Nanobody substitutions against a corrinoid adenosyltransferase

The starting design was a 118-residue nanobody set against a mostly helical face of a corrinoid adenosyltransferase from Micrococcales. Every structure and every change in binding described here came from computation, not experiment.

Target sequence: MNELGYTHSGDSGQTDFGGHGTIPKTDVRVVAYAECDAANASIAVTLAGGALPPQLVATLVSVQNDLFDLATDLSIPFNSPTPAKARIIPGHTERIERAIEHFEQEAGDLSGMLLPGGTLAGALLYQARSVVRRAEVAIWRAVEEHPDTVNIECARYMNRVSGLLFVMARGANAEHGDVLWVPESSVSMPAEPVEETGGESH

Starting nanobody: QVQLVESGGGLVQAGGSLRLSCAASRSDVTLSVMGWYRQAPGKQRELVADILRSGVLIYADSVKGRFTIARDNAKNTAYLQMNSLKPEDTAVYYCNAEEAEKEWGGLWGQGTQVTVSS

A model of the two together, with the target as the first chain:
Amino acid sequence: MNELGYTHSGDSGQTDFGGHGTIPKTDVRVVAYAECDAANASIAVTLAGGALPPQLVATLVSVQNDLFDLATDLSIPFNSPTPAKARIIPGHTERIERAIEHFEQEAGDLSGMLLPGGTLAGALLYQARSVVRRAEVAIWRAVEEHPDTVNIECARYMNRVSGLLFVMARGANAEHGDVLWVPESSVSMPAEPVEETGGESH
Amino acid sequence: QVQLVESGGGLVQAGGSLRLSCAASRSDVTLSVMGWYRQAPGKQRELVADILRSGVLIYADSVKGRFTIARDNAKNTAYLQMNSLKPEDTAVYYCNAEEAEKEWGGLWGQGTQVTVSS
Repeated sequence: MNELGYTHSGDSGQTDFGGHGTIPKTDVRVVAYAECDAANASIAVTLAGGALPPQLVATLVSVQNDLFDLATDLSIPFNSPTPAKARIIPGHTERIERAIEHFEQEAGDLSGMLLPGGTLAGALLYQARSVVRRAEVAIWRAVEEHPDTVNIECARYMNRVSGLLFVMARGANAEHGDVLWVPESSVSMPAEPVEETGGESH
Repeated sequence: QVQLVESGGGLVQAGGSLRLSCAASRSDVTLSVMGWYRQAPGKQRELVADILRSGVLIYADSVKGRFTIARDNAKNTAYLQMNSLKPEDTAVYYCNAEEAEKEWGGLWGQGTQVTVSS
């Protein structure tokens, strides 16, 4: 040990990962945990910068608490005989599904694939959704590789959070209007006399 | 719209067997996960079994060794073989699936009653 008295824990490409013990930093469970942390931080940025209505704020803060519970769940083997401090259960997922139904009423019918963007609030919500979707993929990978020790409800929960953020972003853009994707528009000639595609607003 | 249609529930004596089926109304969609949850009176809904499209199997501890889940990806159909049934298996069983190409949300069946008498 050098005179500075420090060991560089983690220099070996290993990390202590809760009840799973010391495992590689590249383990899919460690990646899932890190992506959950990033998703929570992205929601924090949205809350700080989005000037969101109080009901959206309250819902997103409750999601941040659930994401802390989810990260804790990932760090404790699901087959552990010892009761975990926190687990994601179907009730968590069902609450998000009800929130989706609530906010979806404000967004209107979806007429096509959307480009992210719009108001600042809408754009931040779409960005948070992208980070949440990346976290969801990482959790599904962890479930695939460790089906006995990773709680699949974490993946379902994260999927529903991405849906929640989608409908919230559409709602935040209600007066601005959605921007529709037009396949190959940048490299095609106008081919048919059809209605315009792209952003419509009312 | 994809619907899930369940069948195979009923009344059975303890130690008996039942086979549940769940068929999606369309075979042209991709279901990343199919499985069952159950809910007994006064209890929260709980996972029973899942089967991922990759073939990965997940069972609740209370049913391991007694229940077997399988799926036919071509027909978008899942099967739950329930052996050595116990009275505590009495519940409404709900088929669940996750549609891969939707923005969010799972698919739920209407539920089928399983009653195990002593």

Residues are numbered sequentially along each chain, not by an antibody scheme. The nanobody's CDR1 touched target Trp140, and CDR2 lay across target Glu144, Pro147 and Ile152. CDR3 reached target Arg129, Arg160 and a largely nonpolar patch around Gly163, while the binder's Tyr37, Asp50, Asn96 and Glu98 converged on target Arg156. All substitutions were in the nanobody, each made on the parent, meaning the best design so far.

Variant 1. Leu52 to Gly and Leu57 to Ile in CDR2 came with Trp104 to Ser in CDR3. Leu52 had rested against target Glu144, Leu57 had grazed target Pro147, and Trp104 had covered target Ile100, Gly163, Phe166 and Val167. The variant came out far behind in the prediction, with no reliable placement. Removing two large hydrophobic side chains probably cost buried surface, though no substitution was isolated.

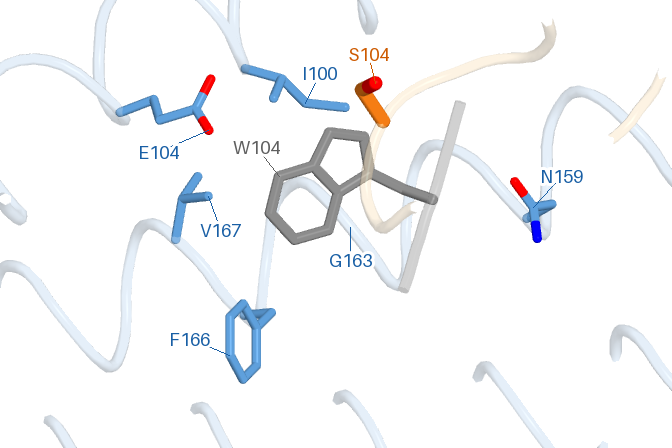
Trp104 to Ser, laid onto the parent's pose near target Ile100, Gly163, Phe166 and Val167, with the old side chain gray, the new one orange and target residues blue. Only one of the repeated predictions is pictured each time, with dashes for its possible hydrogen bonds; the text goes by what most predictions agree on, which may be fewer bonds.

Variant 2. Ile58 to Arg changed a CDR2 residue that leaned on target Ile152. Predicted binding was much weaker, and the complex could not be modelled with confidence. A positive charge may be unwelcome beside this hydrophobic residue and the nearby target Arg156.

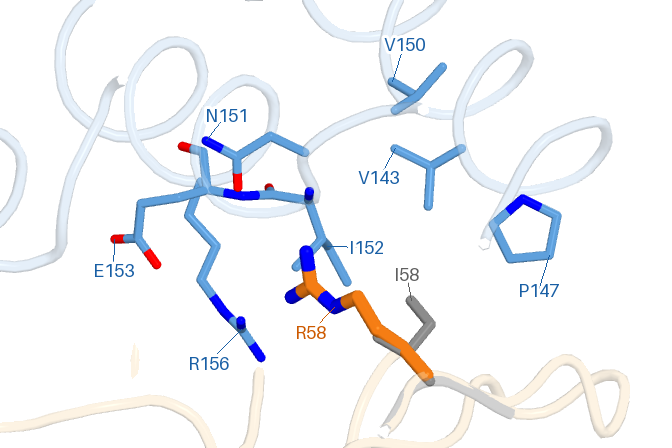
Ile58 to Arg, laid onto the parent's pose near target Pro147, Ile152 and Arg156.

Variant 3. Asp50 to Arg in CDR2 was combined with Ile58 to Val and, in CDR3, Glu103 to Asp. Asp50 and Ile58 had both touched target Ile152, while Asp50 formed a salt bridge with target Arg156 and Glu103 one with target Arg129. The modelled interaction got far weaker, leaving no trustworthy pose. Repulsion between the new arginine and target Arg156 is one possible cause.

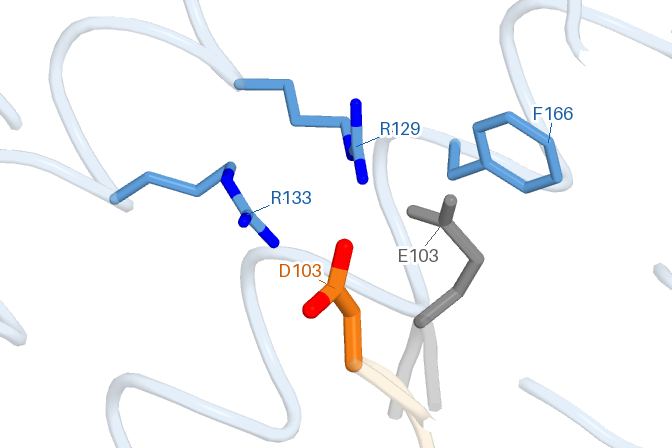
Glu103 to Asp, laid onto the parent's pose near target Arg129, Arg133 and Phe166.

Variant 4. Ser32 to Lys replaced a CDR1 residue that had no lasting contact with the target. This variant came out ahead in the prediction and became the parent. The lysine formed a salt bridge with target Glu136 and lay against target Trp140. Its length likely let it cover the aromatic ring while bringing a charge to the acid.

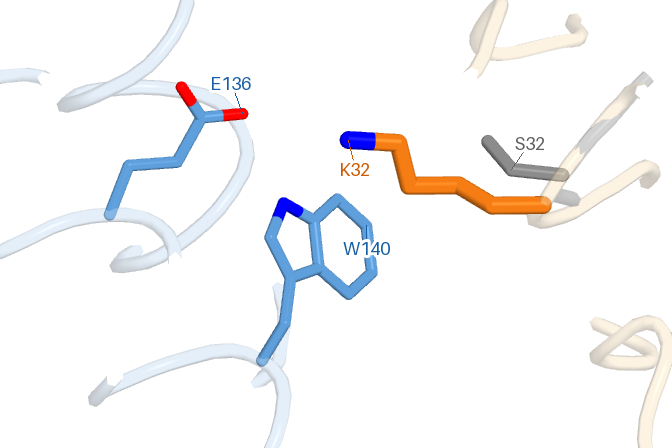
Ser32 to Lys beside target Glu136 and Trp140.

Variant 5. Gly105 to Val and Gly106 to Phe altered CDR3. The Gly105 backbone had hydrogen-bonded to target Asn159, and Gly106 had brushed target Asn159 and Arg160. Predicted binding was far weaker, and no dependable pose emerged. Hydrophobic bulk may suit this polar spot poorly, or the loop may have needed some glycine flexibility.

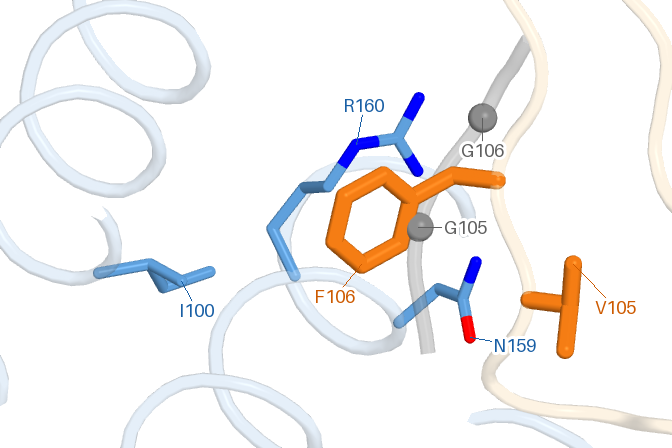
Gly105 to Val and Gly106 to Phe near target Ile100, Asn159 and Arg160.

Variant 6. Val56 to His in CDR2 accompanied Glu103 to Phe. Val56 had sat against target Pro147. In this parent, Glu103 paired with target Arg129, touched target Phe166 and hydrogen-bonded through its backbone to target Arg133. The pair fell far behind in the prediction, without a credible placement. Losing an acid beside two arginines may have mattered, but the histidine could also be responsible.

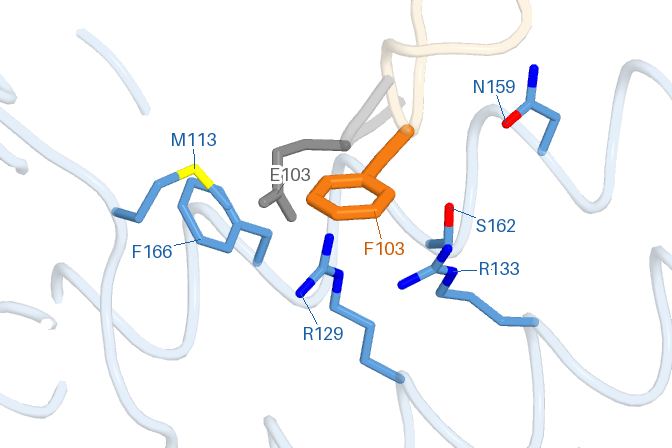
Glu103 to Phe near target Arg129, Arg133 and Phe166.

Variant 7. Ile58 to Leu swapped the residue against target Ile152 for its isomer. The modelled interaction got much weaker, and the pose became uncertain. Size and hydrophobicity were preserved, so side-chain shape may have mattered in this parent, although the contacts do not explain so large a loss.

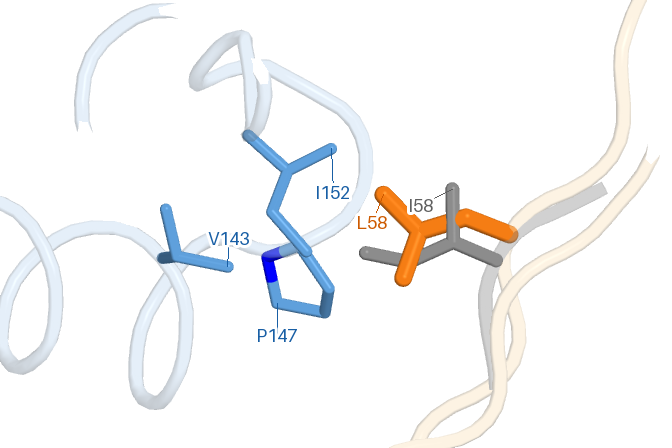
Ile58 to Leu near target Val143, Pro147 and Ile152.

Variant 8. Lys32 to Ser and Val56 to Thr came with Ala100 to Val in CDR3. Lys32 had engaged target Glu136 and Trp140, Val56 had touched target Pro147, and the binder's Ala100 had no stable contact. Predicted binding was much weaker. Thr56 kept Pro147 and added a hydrogen bond to target Glu144, but Ser32 and Val100 held nothing steadily, and the binder's Val33 lost Trp140. Giving up the lysine probably contributed, in keeping with variant 4.

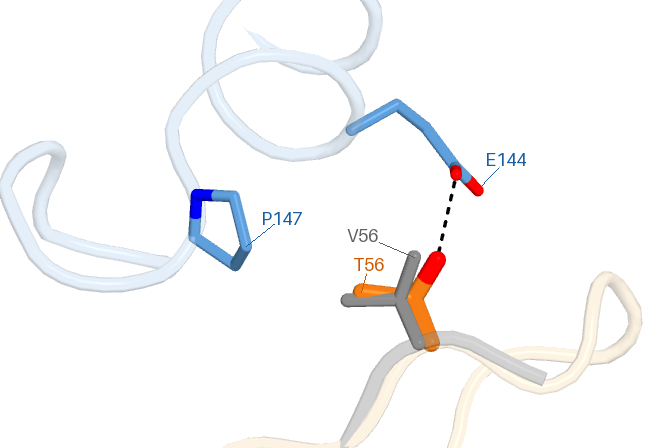
Val56 to Thr beside target Glu144 and Pro147.

Variant 9. Glu98 to Tyr and Glu103 to Gln neutralized two CDR3 acids. Glu98 had touched target Trp140 and formed salt bridges with target Arg156 and Arg160, while Glu103 met target Arg129, Arg133 and Phe166. The prediction put this variant far behind, with its position unresolved. Removing both charges at once may have left the arginine-rich surface poorly matched.

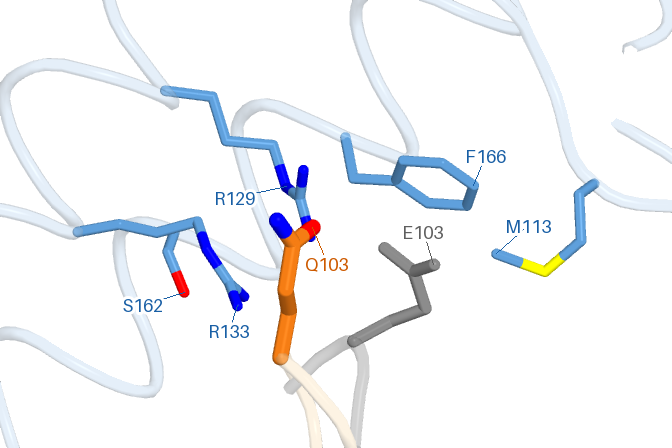
Glu103 to Gln, laid onto the parent's pose near target Arg129, Arg133 and Phe166.

Variant 10. Asp50 to Ser was paired with Glu101 to Tyr in CDR3. Asp50 had contacted target Ile152 and Arg156, whereas Glu101 had no consistent partner. The modelled interaction got stronger, and both substitutions were carried forward. Ser50 only skimmed Ile152, and Tyr101 found no steady contact. Elsewhere, the binder's Tyr37 settled against target Glu153 and Glu103 gained a salt bridge with target Arg133, while Gly105 lost its bond to target Asn159. The Asp50 salt bridge was evidently dispensable, but these contacts do not clearly explain the gain.

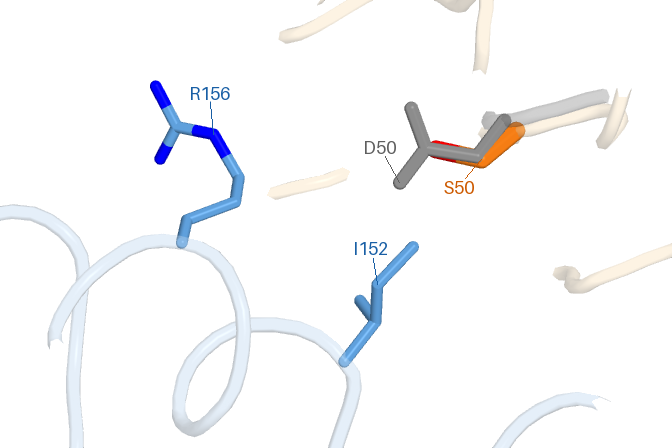
Asp50 to Ser near target Ile152 and Arg156.

Variant 11. Ser50 to Tyr and Ile58 to Trp changed the residues beside target Ile152, and Glu98 to Gln changed the acid paired with target Arg156 and Arg160. Predicted binding was about the same, so the parent stayed. Tyr50 covered target Val143 and Ile152, Trp58 reached target Phe78, and Gln98 touched target Trp140 and hydrogen-bonded to Arg160. New aromatic packing may have offset the lost salt bridges, with Tyr50 taking over from Ile58 at Ile152.

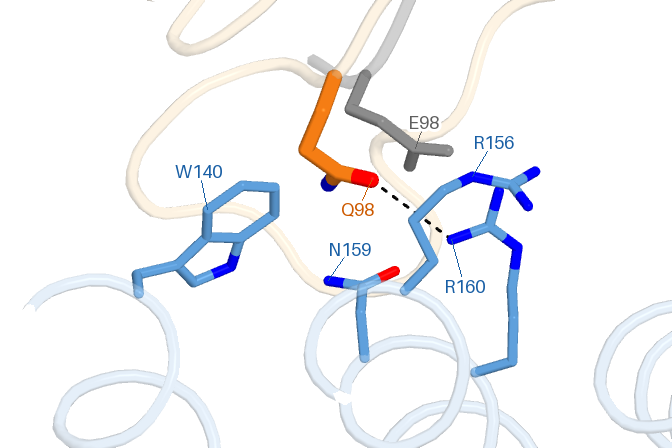
Glu98 to Gln near target Trp140, Arg156 and Arg160.

Variant 12. Lys102 to Pro and Gly105 to Lys replaced CDR3 residues that lightly touched target Asn159 and Arg160, respectively. The pair came out ahead in the prediction and made the new parent. The Pro102 backbone hydrogen-bonded to target Arg133, and Lys105 formed a salt bridge with target Glu104. The binder's Glu98 and Trp104 gained hydrogen bonds to Asn159 and Arg160, respectively, while Glu103 lost one to target Ser162. Proline may have steadied the loop, though either substitution could have helped.

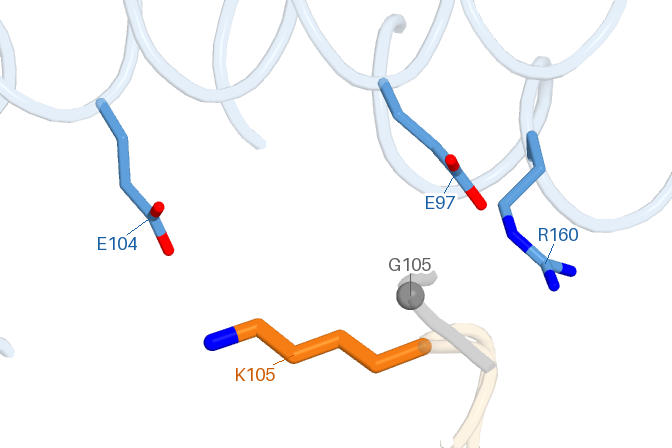
Gly105 to Lys near target Glu97, Glu104 and Arg160.

Variant 13. Val33 to Ala in CDR1 joined Glu99 to Leu and Lys105 to Gly in CDR3. Val33 had rested on target Trp140, Glu99 lacked a steady contact, and Lys105 paired with target Glu104. Predicted binding was stronger, and all three were kept. Ala33 still met Trp140, Leu99 grazed target Asn159, and Gly105 regained its backbone bond to Asn159. The binder's Lys32 now paired with target Glu144, Glu98 reached Trp140, and the Glu103 backbone bonded to target Arg133, though Trp104 lost its bond to target Arg160. The smaller alanine may have let its neighbours settle around Trp140.

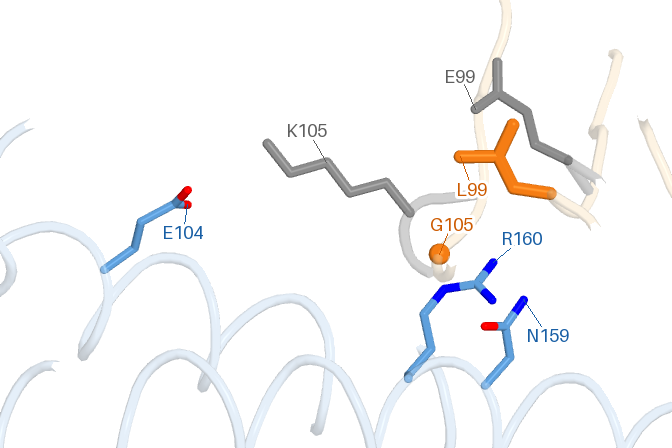
Lys105 to Gly and Glu99 to Leu near target Glu104, Asn159 and Arg160.

Variant 14. Tyr101 to Gly and Gly105 to Leu changed a ring now lying against target Arg133 and a residue whose backbone bonded to target Asn159. The modelled interaction got far weaker. Gly101 made a backbone hydrogen bond to Arg133 as Glu103 lost its own. Leu105 only brushed target Asn159 and Arg160, and the binder's Trp104 took up a bond to Asn159. Lys32 shifted from target Glu144 to Glu136. Both the missing ring and hydrophobic bulk at position 105 are plausible causes.

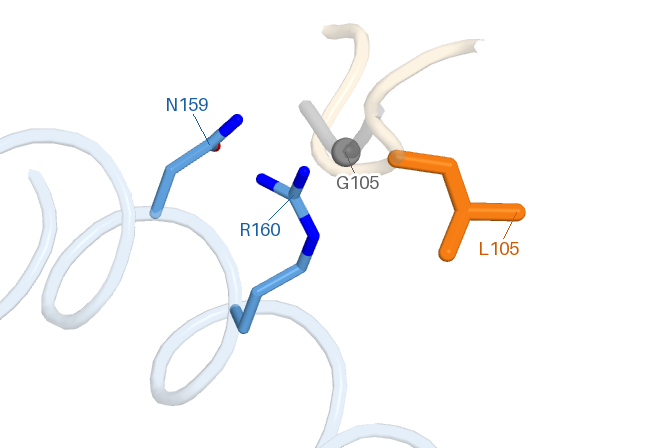
Gly105 to Leu near target Asn159 and Arg160.

Variant 15. Glu103 to Asp came with Trp104 to Tyr. The Glu103 backbone had bonded to target Arg133, and Trp104 had covered target Ile100 and Gly163. Predicted binding was essentially unchanged, and the parent was retained. Asp103 kept the backbone bond, while Tyr104 lay against target Arg129, Gly163 and Phe166. Preserving an acid and an aromatic ring probably made the exchange tolerable.

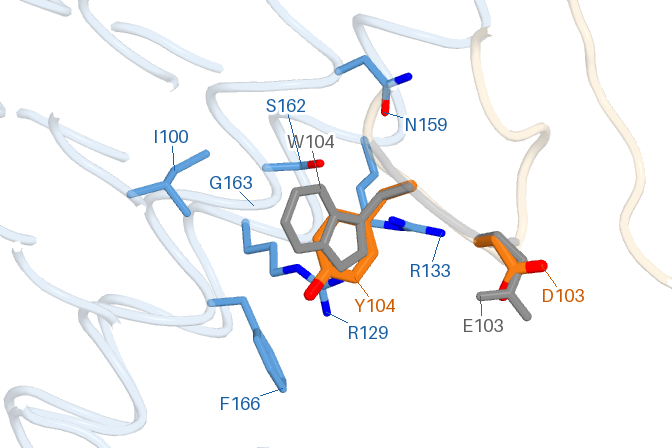
Trp104 to Tyr and Glu103 to Asp near target Ile100, Arg129, Arg133, Gly163 and Phe166.

The best design was variant 13, which came out far ahead of the start in the prediction and had a confidently modelled interface. It differed from the start at Lys32, Ala33, Ser50, Leu99, Tyr101 and Pro102.

Final nanobody: QVQLVESGGGLVQAGGSLRLSCAASRSDVTLKAMGWYRQAPGKQRELVASILRSGVLIYADSVKGRFTIARDNAKNTAYLQMNSLKPEDTAVYYCNAELAYPEWGGLWGQGTQVTVSS

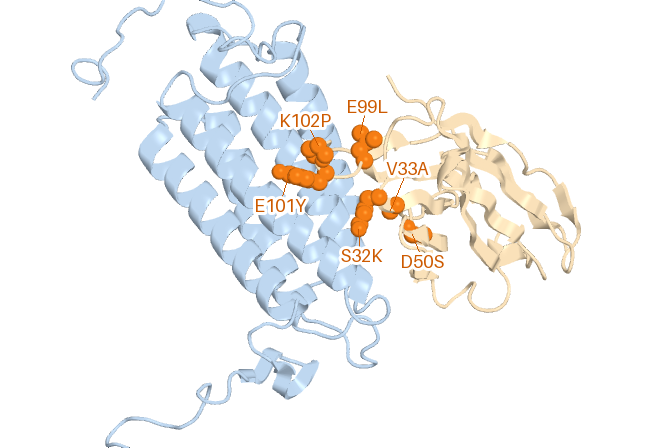
The final complex, with the target pale blue, the binder pale orange and side chains that differ from the start as orange spheres.

Against this target, the predictions favor a binder that surrounds target Arg156 with Tyr37, Asn96 and an acid at 98, which also reaches target Arg160. Framework Arg45 and Trp108 extend that interface to target Glu94 and Glu97. The clearest single gain was lysine at binder position 32, lying along target Trp140 and reaching a nearby glutamate, with a small nonpolar residue beside it at 33.

The predictions also favor hydrophobic cover for target Pro147 and Ile152, supplied by Val56 and Ile58, and an aromatic ring at binder position 104 over target Gly163. Tyr101, Pro102 and an acid at 103 suited target Arg133, and glycine or lysine suited binder position 105. They disfavor arginine or leucine as a lone replacement at 58. On weaker evidence from combined substitutions, they also argue against arginine at 50, serine at 104, hydrophobic side chains at 105, and neutralizing 98 and 103 together.